# A Nanobody Against a Bacterial DUF4351 Protein

The target, a bacterial DUF4351 domain-containing protein, was represented by this sequence: MLMTVAERLEKRGEARGRVEGEAKGRNAILSRQLAKRFGQDIFDISLQERLRSATPEQLDHWAERILDAKTLEEVFEE

The starting nanobody had this sequence: QVQLQESGGGLVQAGGSLRLSCAASGNSISDDIIGWYRQAPGKEREFVAAINDDGKPSYADSVKGRFTISRDNAKNTVYLQMNSLKPEDTAVYYCASIQYFYWGQGTQVTVSS

Here is the predicted structure of the unmutated complex.
Amino acid sequence: MLMTVAERLEKRGEARGRVEGEAKGRNAILSRQLAKRFGQDIFDISLQERLRSATPEQLDHWAERILDAKTLEEVFEE
Amino acid sequence: QVQLQESGGGLVQAGGSLRLSCAASGNSISDDIIGWYRQAPGKEREFVAAINDDGKPSYADSVKGRFTISRDNAKNTVYLQMNSLKPEDTAVYYCASIQYFYWGQGTQVTVSS
Repeated sequence: MLMTVAERLEKRGEARGRVEGEAKGRNAILSRQLAKRFGQDIFDISLQERLRSATPEQLDHWAERILDAKTLEEVFEE
Repeated sequence: QVQLQESGGGLVQAGGSLRLSCAASGNSISDDIIGWYRQAPGKEREFVAAINDDGKPSYADSVKGRFTISRDNAKNTVYLQMNSLKPEDTAVYYCASIQYFYWGQGTQVTVSS
């Protein structure tokens, strides 16, 4: 099935919006979990930028690590 | 999408008080963690205070005992009561949704000695 140029641009925009929406939802959950475990005062500008720029895969990875981490730094270790 | 608007800034003498407001529009912030941040000339923006959806506050060490954060969900607004102000508190103050990365435009607070 051949798509028009307009349809291809629309699908590209929809895919980008979905990825951004998924990251936004993951960020909301992760941020709440981080705040509960490590305090609300941990959200300096550096941490906020790191979370804001993360991919859904990075956020999923950190969400799993928060279960075992003993410190904030351990959440983000490679 | 939420929009945040700060107000209540101004010029005040050292030892004085100001109350900042962070009013939200477009959606409710009742389930958000809302933070106050400040940026002085030539410095990086720094954390001041935050309040979670249960109303539990947190403060930077430099403002503990002098500043009080509170929220009024019925008005979709978070407040920062600033007492015993010092010249080093001079900055543009911003409110932000920590979970969703929405920032206000900032309000200037100037504390004269």

Residues are numbered sequentially along each chain, not by an antibody scheme. All structures and binding effects described here were computed, not measured.

The site combined helical surfaces of the target, including Asn27, Ala28, Ser31, Arg32, Ile45 and Gln48, with a loop bearing Gln40, Asp41 and Phe43. The nanobody's third binding loop, CDR3, lay against the helices and target Phe43. Its CDR2 met target Gln40 and Arg32, while its framework contacted target Asp41, Phe43, Ile45 and Gln48. Each candidate was made from the best design so far, called the parent, and compared with it.

## CDR3 and the helical surface

The first candidate changed Gln99 to Ile, Phe101 to Gln and Tyr102 to Ile. When these were introduced, predicted binding improved. Ile99 gave up a hydrogen bond to the backbone of target Ala28 but extended its packing from target Ala28 and Ser31 to Arg32. Gln101 traded the phenyl ring's contacts with target Asn27 and Leu51 for hydrogen bonds to Asn27 and Ser31, and still rested against target Arg52. Ile102 lost a hydrogen bond to target Lys24. Broader packing and new polar pairing may have outweighed the losses, though no change could be credited alone. All three were carried forward.

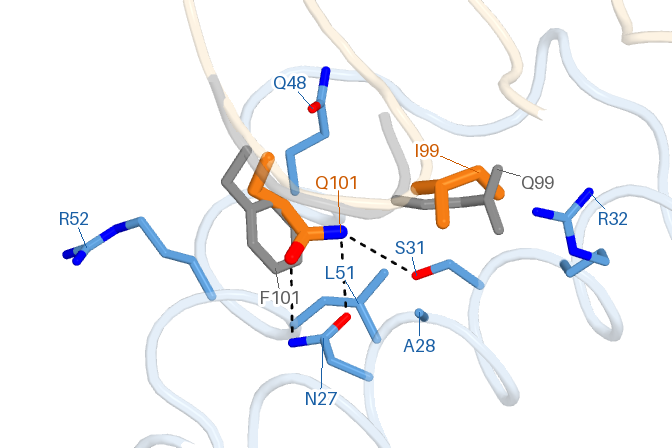
Phe101 to Gln and Gln99 to Ile, with old side chains gray, new ones orange, and target residues including Asn27, Ala28, Ser31, Arg32 and Arg52 blue. Only one of the repeated predictions is pictured each time, with dashes for its possible hydrogen bonds; the text goes by what most predictions agree on, which may be fewer bonds.

The candidate with Asn52 to Ser, Ile99 to Val and Gln101 to Gly was predicted to bind far less tightly than the parent. Ser52 lost the hydrogen bond to target Gln40, Val99 no longer reached target Ser31, and Gly101 gave up target Asn27, Ser31 and Arg52. All three residues were smaller, which probably left the interface underfilled.

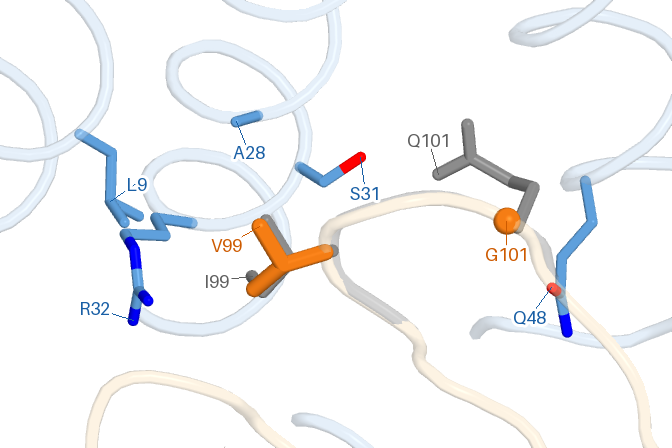
Ile99 to Val and Gln101 to Gly near target Ala28, Ser31, Arg32 and Gln48, with the parent laid onto the candidate's pose.

## The surroundings of target Gln40 and Arg32

Asp31 to Asn, Ile33 to Pro and Ser58 to Met were modeled next, and appeared to impair binding severely. In the parent, Asp31 made a backbone hydrogen bond with target Arg32, Ile33 grazed target Ala35 and Gln40, and Ser58 hydrogen-bonded to that glutamine. The candidate could not be placed reliably, so its contacts were unknown. Losing the serine hydroxyl or distorting CDR1 with proline could have contributed.

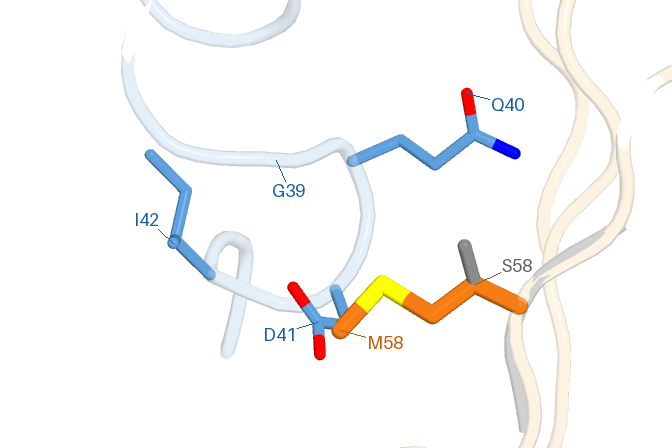
Ser58 to Met, laid onto the parent's pose, beside target Gly39, Gln40, Asp41 and Ile42.

When Ile51 to Pro, Ser97 to Asn and Ile99 to Leu were introduced, predicted binding weakened. Pro51 gained a backbone hydrogen bond with target Gln40, Asn97 stayed at the fringe of target Gln48, and Leu99 kept isoleucine's packing partners. The contacts did not explain the decline.

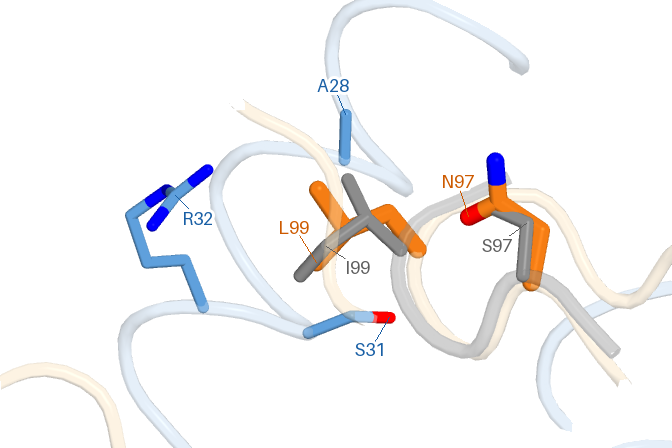
Ile99 to Leu and Ser97 to Asn, with target Ala28, Ser31 and Arg32.

A candidate carrying Ala50 to Gln, Asn52 to His and Ile99 to Ser was expected to bind much less tightly. No dependable arrangement of the complex emerged. The parent's Ala50 and Asn52 both engaged target Gln40, so larger residues may have crowded it, while serine offered little of Ile99's nonpolar surface.

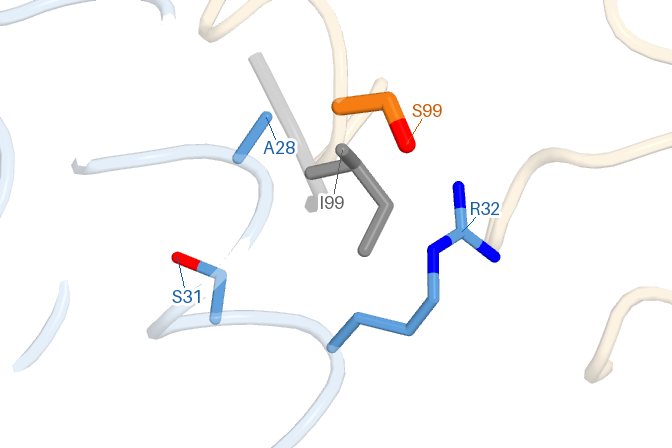
Ile99 to Ser, superimposed on the parent's pose, near target Ala28, Ser31 and Arg32.

Modeling Asp54 to Glu, Ile99 to Ala and Gln101 to Phe suggested impaired binding. Ala99 retained only target Ala28, and Phe101 resumed its original packing at the cost of glutamine's hydrogen bonds. These losses apparently outweighed a new salt bridge from Glu54 to target Lys36, along with new packing of binder Ile33 against target Arg32 and binder Tyr100 against target Lys24.

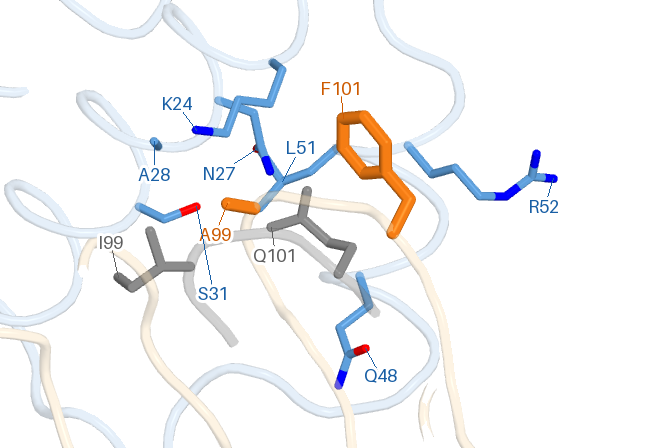
Gln101 to Phe and Ile99 to Ala among target Asn27, Ala28, Ser31, Leu51 and Arg52.

When Ile33 to Arg was introduced alone, predicted binding fell sharply. Isoleucine had only brushed target Ala35 and Gln40, yet with arginine the nanobody had no convincing placement. A long, charged side chain may have been hard to accommodate there, a reminder that light contact need not mean spare room.

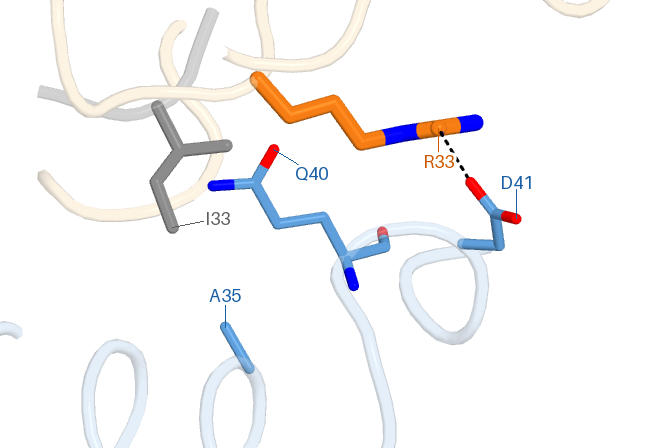
Ile33 to Arg beside target Ala35, Gln40 and Asp41.

## CDR3 along target Ala28 and Phe43

The candidate with Ser97 to Leu, Ile99 to Thr and Tyr100 to Lys was computed to bind less tightly than the parent. Neither Leu97 nor Lys100 held a steady contact, and Thr99 packed only against target Ser31 and Arg32. Target Ala28 thus lost its cover from binder positions 99 and 100, a plausible cost of placing polar groups by its methyl side chain. Binder Gln101 also lost its hydrogen bond to target Ser31.

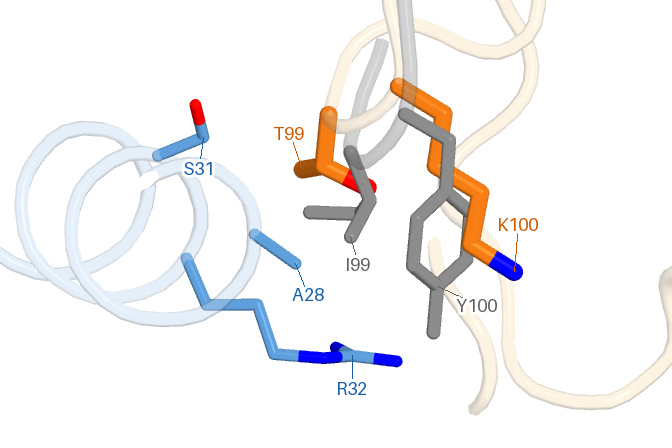
Ile99 to Thr and Tyr100 to Lys, with target Ala28, Ser31 and Arg32.

Asp31 to Glu, Lys56 to Arg and Ile98 to Pro, modeled together, appeared to impair binding greatly. The original residues had made backbone hydrogen bonds with target Arg32 and Gln40 and packed against target Phe43, respectively. The new geometry was uncertain, but proline may have bent CDR3 and disturbed the hydrophobic contact with that ring.

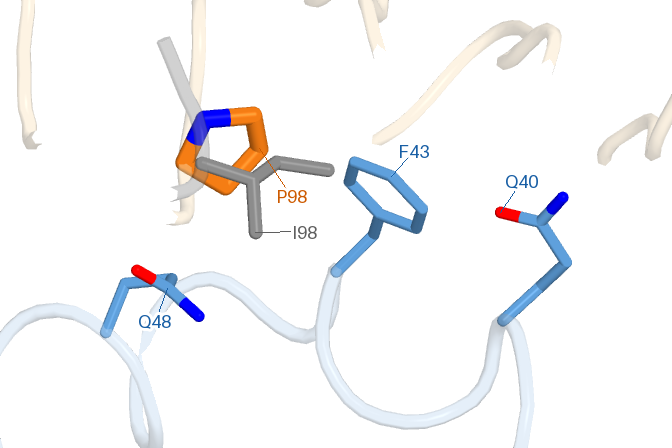
Ile98 to Pro near target Gln40, Phe43 and Gln48.

When Ser30 to Ala, Ile99 to Asp and Gln101 to Gly were introduced, predicted binding was much weaker, with no trustworthy structure of the complex. Binder Ser30 had lacked a steady contact. The likelier causes were a charge where Ile99 had packed and the removal of Gln101's hydrogen-bonding amide.

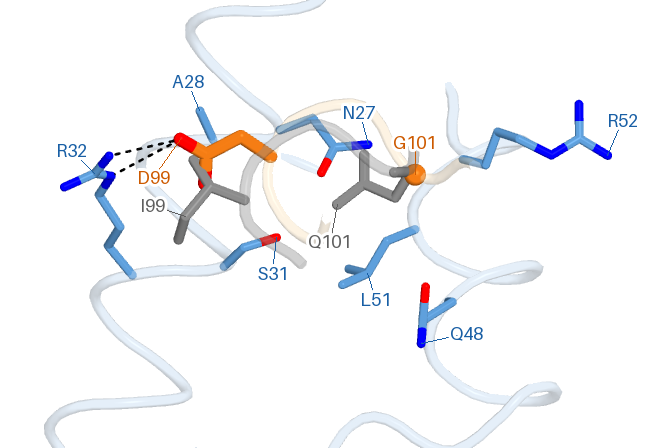
Ile99 to Asp and Gln101 to Gly, with target Asn27, Ala28, Ser31, Arg32 and Arg52.

The combination of Asn52 to Glu, Pro57 to Phe and Ile98 to Asn was predicted to bind far less tightly. Its position on the target was unresolved. Polar asparagine presumably suited target Phe43 less well than isoleucine had, and glutamate may have upset the contact with target Gln40.

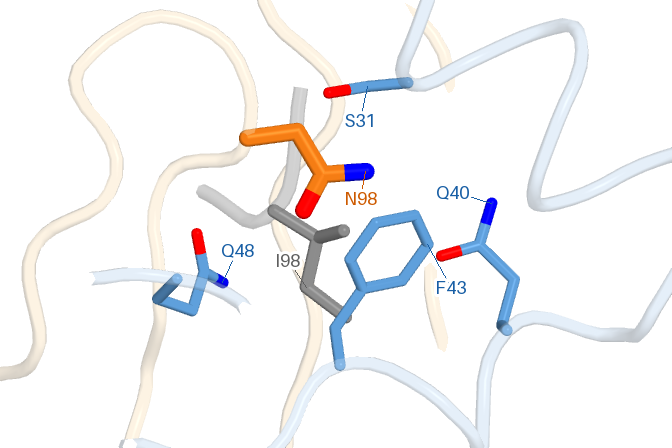
Ile98 to Asn among target Ser31, Gln40, Phe43 and Gln48.

## CDR2 and the base of CDR3

Asn52 to His was modeled alone and appeared to impair binding. Histidine lay against target Gln40 without making asparagine's hydrogen bond. The bulkier ring may have fitted this spot less well than the compact amide.

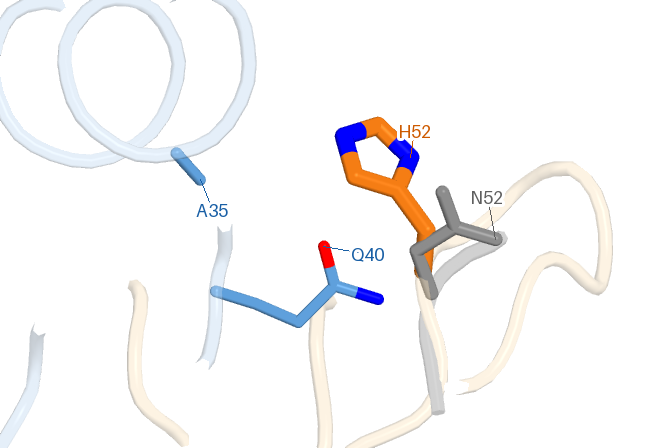
Asn52 to His beside target Ala35 and Gln40.

When Ser97 to Gly was introduced, predicted binding improved. Serine had only skimmed target Gln48, and glycine made no steady contact. Binder Gln101 lost its hydrogen bond to target Ser31, and binder Trp103 its packing against target Gln48. The contacts therefore did not explain the gain, although glycine may have let CDR3 settle with less strain. This candidate became the parent.

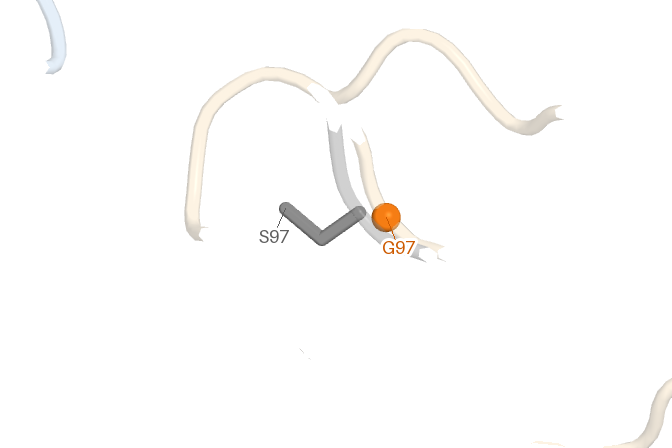
Ser97 to Gly, with no target residue near enough to be drawn.

A candidate with Lys56 to Ser, Pro57 to Asn and Ile99 to Asp was expected to bind far less tightly than the new parent, and could not be positioned with confidence. Binder positions 56 and 57 had bordered target Gln40, while Ile99 had covered target Ala28, Ser31 and Arg32. Burying a carboxylate there may have been costly despite the nearby arginine, though the CDR2 changes could also have contributed.

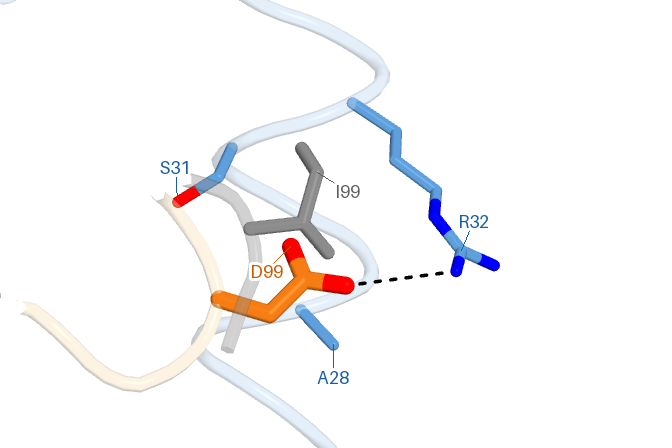
Ile99 to Asp, with target Ala28, Ser31 and Arg32.

Modeled by itself, Pro57 to Phe appeared to weaken binding. Both residues scarcely reached target Gln40, while binder Ala50 gained packing against that glutamine and binder Ser58 against target Asp41. These contacts did not account for the loss, but proline's rigidity may have helped to shape CDR2.

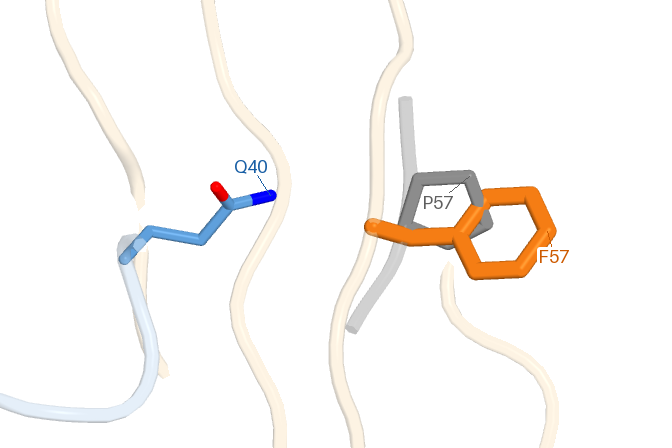
Pro57 to Phe beside target Gln40.

When Asp31 to Glu, Asn52 to Lys and Ile99 to Thr were introduced, predicted binding dropped steeply, and no reliable complex was obtained. In the parent, Asp31 formed a salt bridge with target Arg32, Asn52 now simply packed against target Gln40, and Ile99 lay along the helix. Longer side chains at the first two positions and greater polarity at the third could each have disturbed the fit.

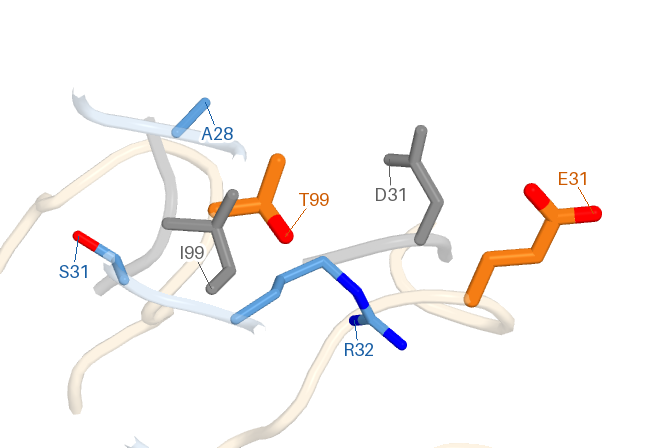
Ile99 to Thr and Asp31 to Glu near target Ala28, Ser31 and Arg32.

## The interface as a whole

The best design carried Ser97 to Gly, Gln99 to Ile, Phe101 to Gln and Tyr102 to Ile. It was predicted to bind far better than the starting nanobody, with moderate confidence in the modeled interface.

Its sequence was: QVQLQESGGGLVQAGGSLRLSCAASGNSISDDIIGWYRQAPGKEREFVAAINDDGKPSYADSVKGRFTISRDNAKNTVYLQMNSLKPEDTAVYYCAGIIYQIWGQGTQVTVSS

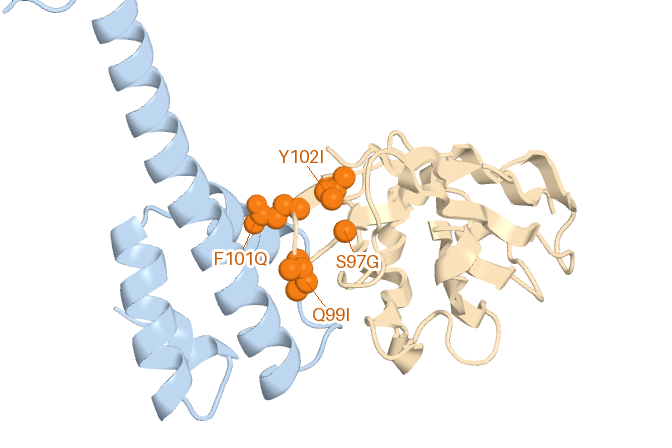
The whole final complex, with the target pale blue, the binder pale orange and side chains that differ from the start as orange spheres.

Against the helical surface, the predictions favored nonpolar Ile99 across target Ala28, Ser31 and Arg32, aromatic Tyr100 beside it, and the amide of Gln101 paired with target Asn27. Every replacement of Ile99 fared worse, although always alongside other changes. Glycine at binder position 97 was the only gain isolated to a single change.

Around the target's loop, the favored design kept hydrophobic Ile98 against target Phe43 and surrounded target Gln40 with Ile33, compact Ala50, Asn52 and Ser58, and the backbone of Lys56. Binder Asp31 paired with target Arg32. The framework, whose contacting residues were never varied, supplied Tyr37 for hydrogen bonds to target Phe43 and Gln48, Phe47 against target Asp41, and Arg45 and Trp103 against target Ile45.

In the binder, the predictions argued directly against arginine at 33, histidine at 52 and phenylalanine at 57. Less directly, they disfavored small, polar or charged residues at 99, glycine at 101, and proline or asparagine at 98.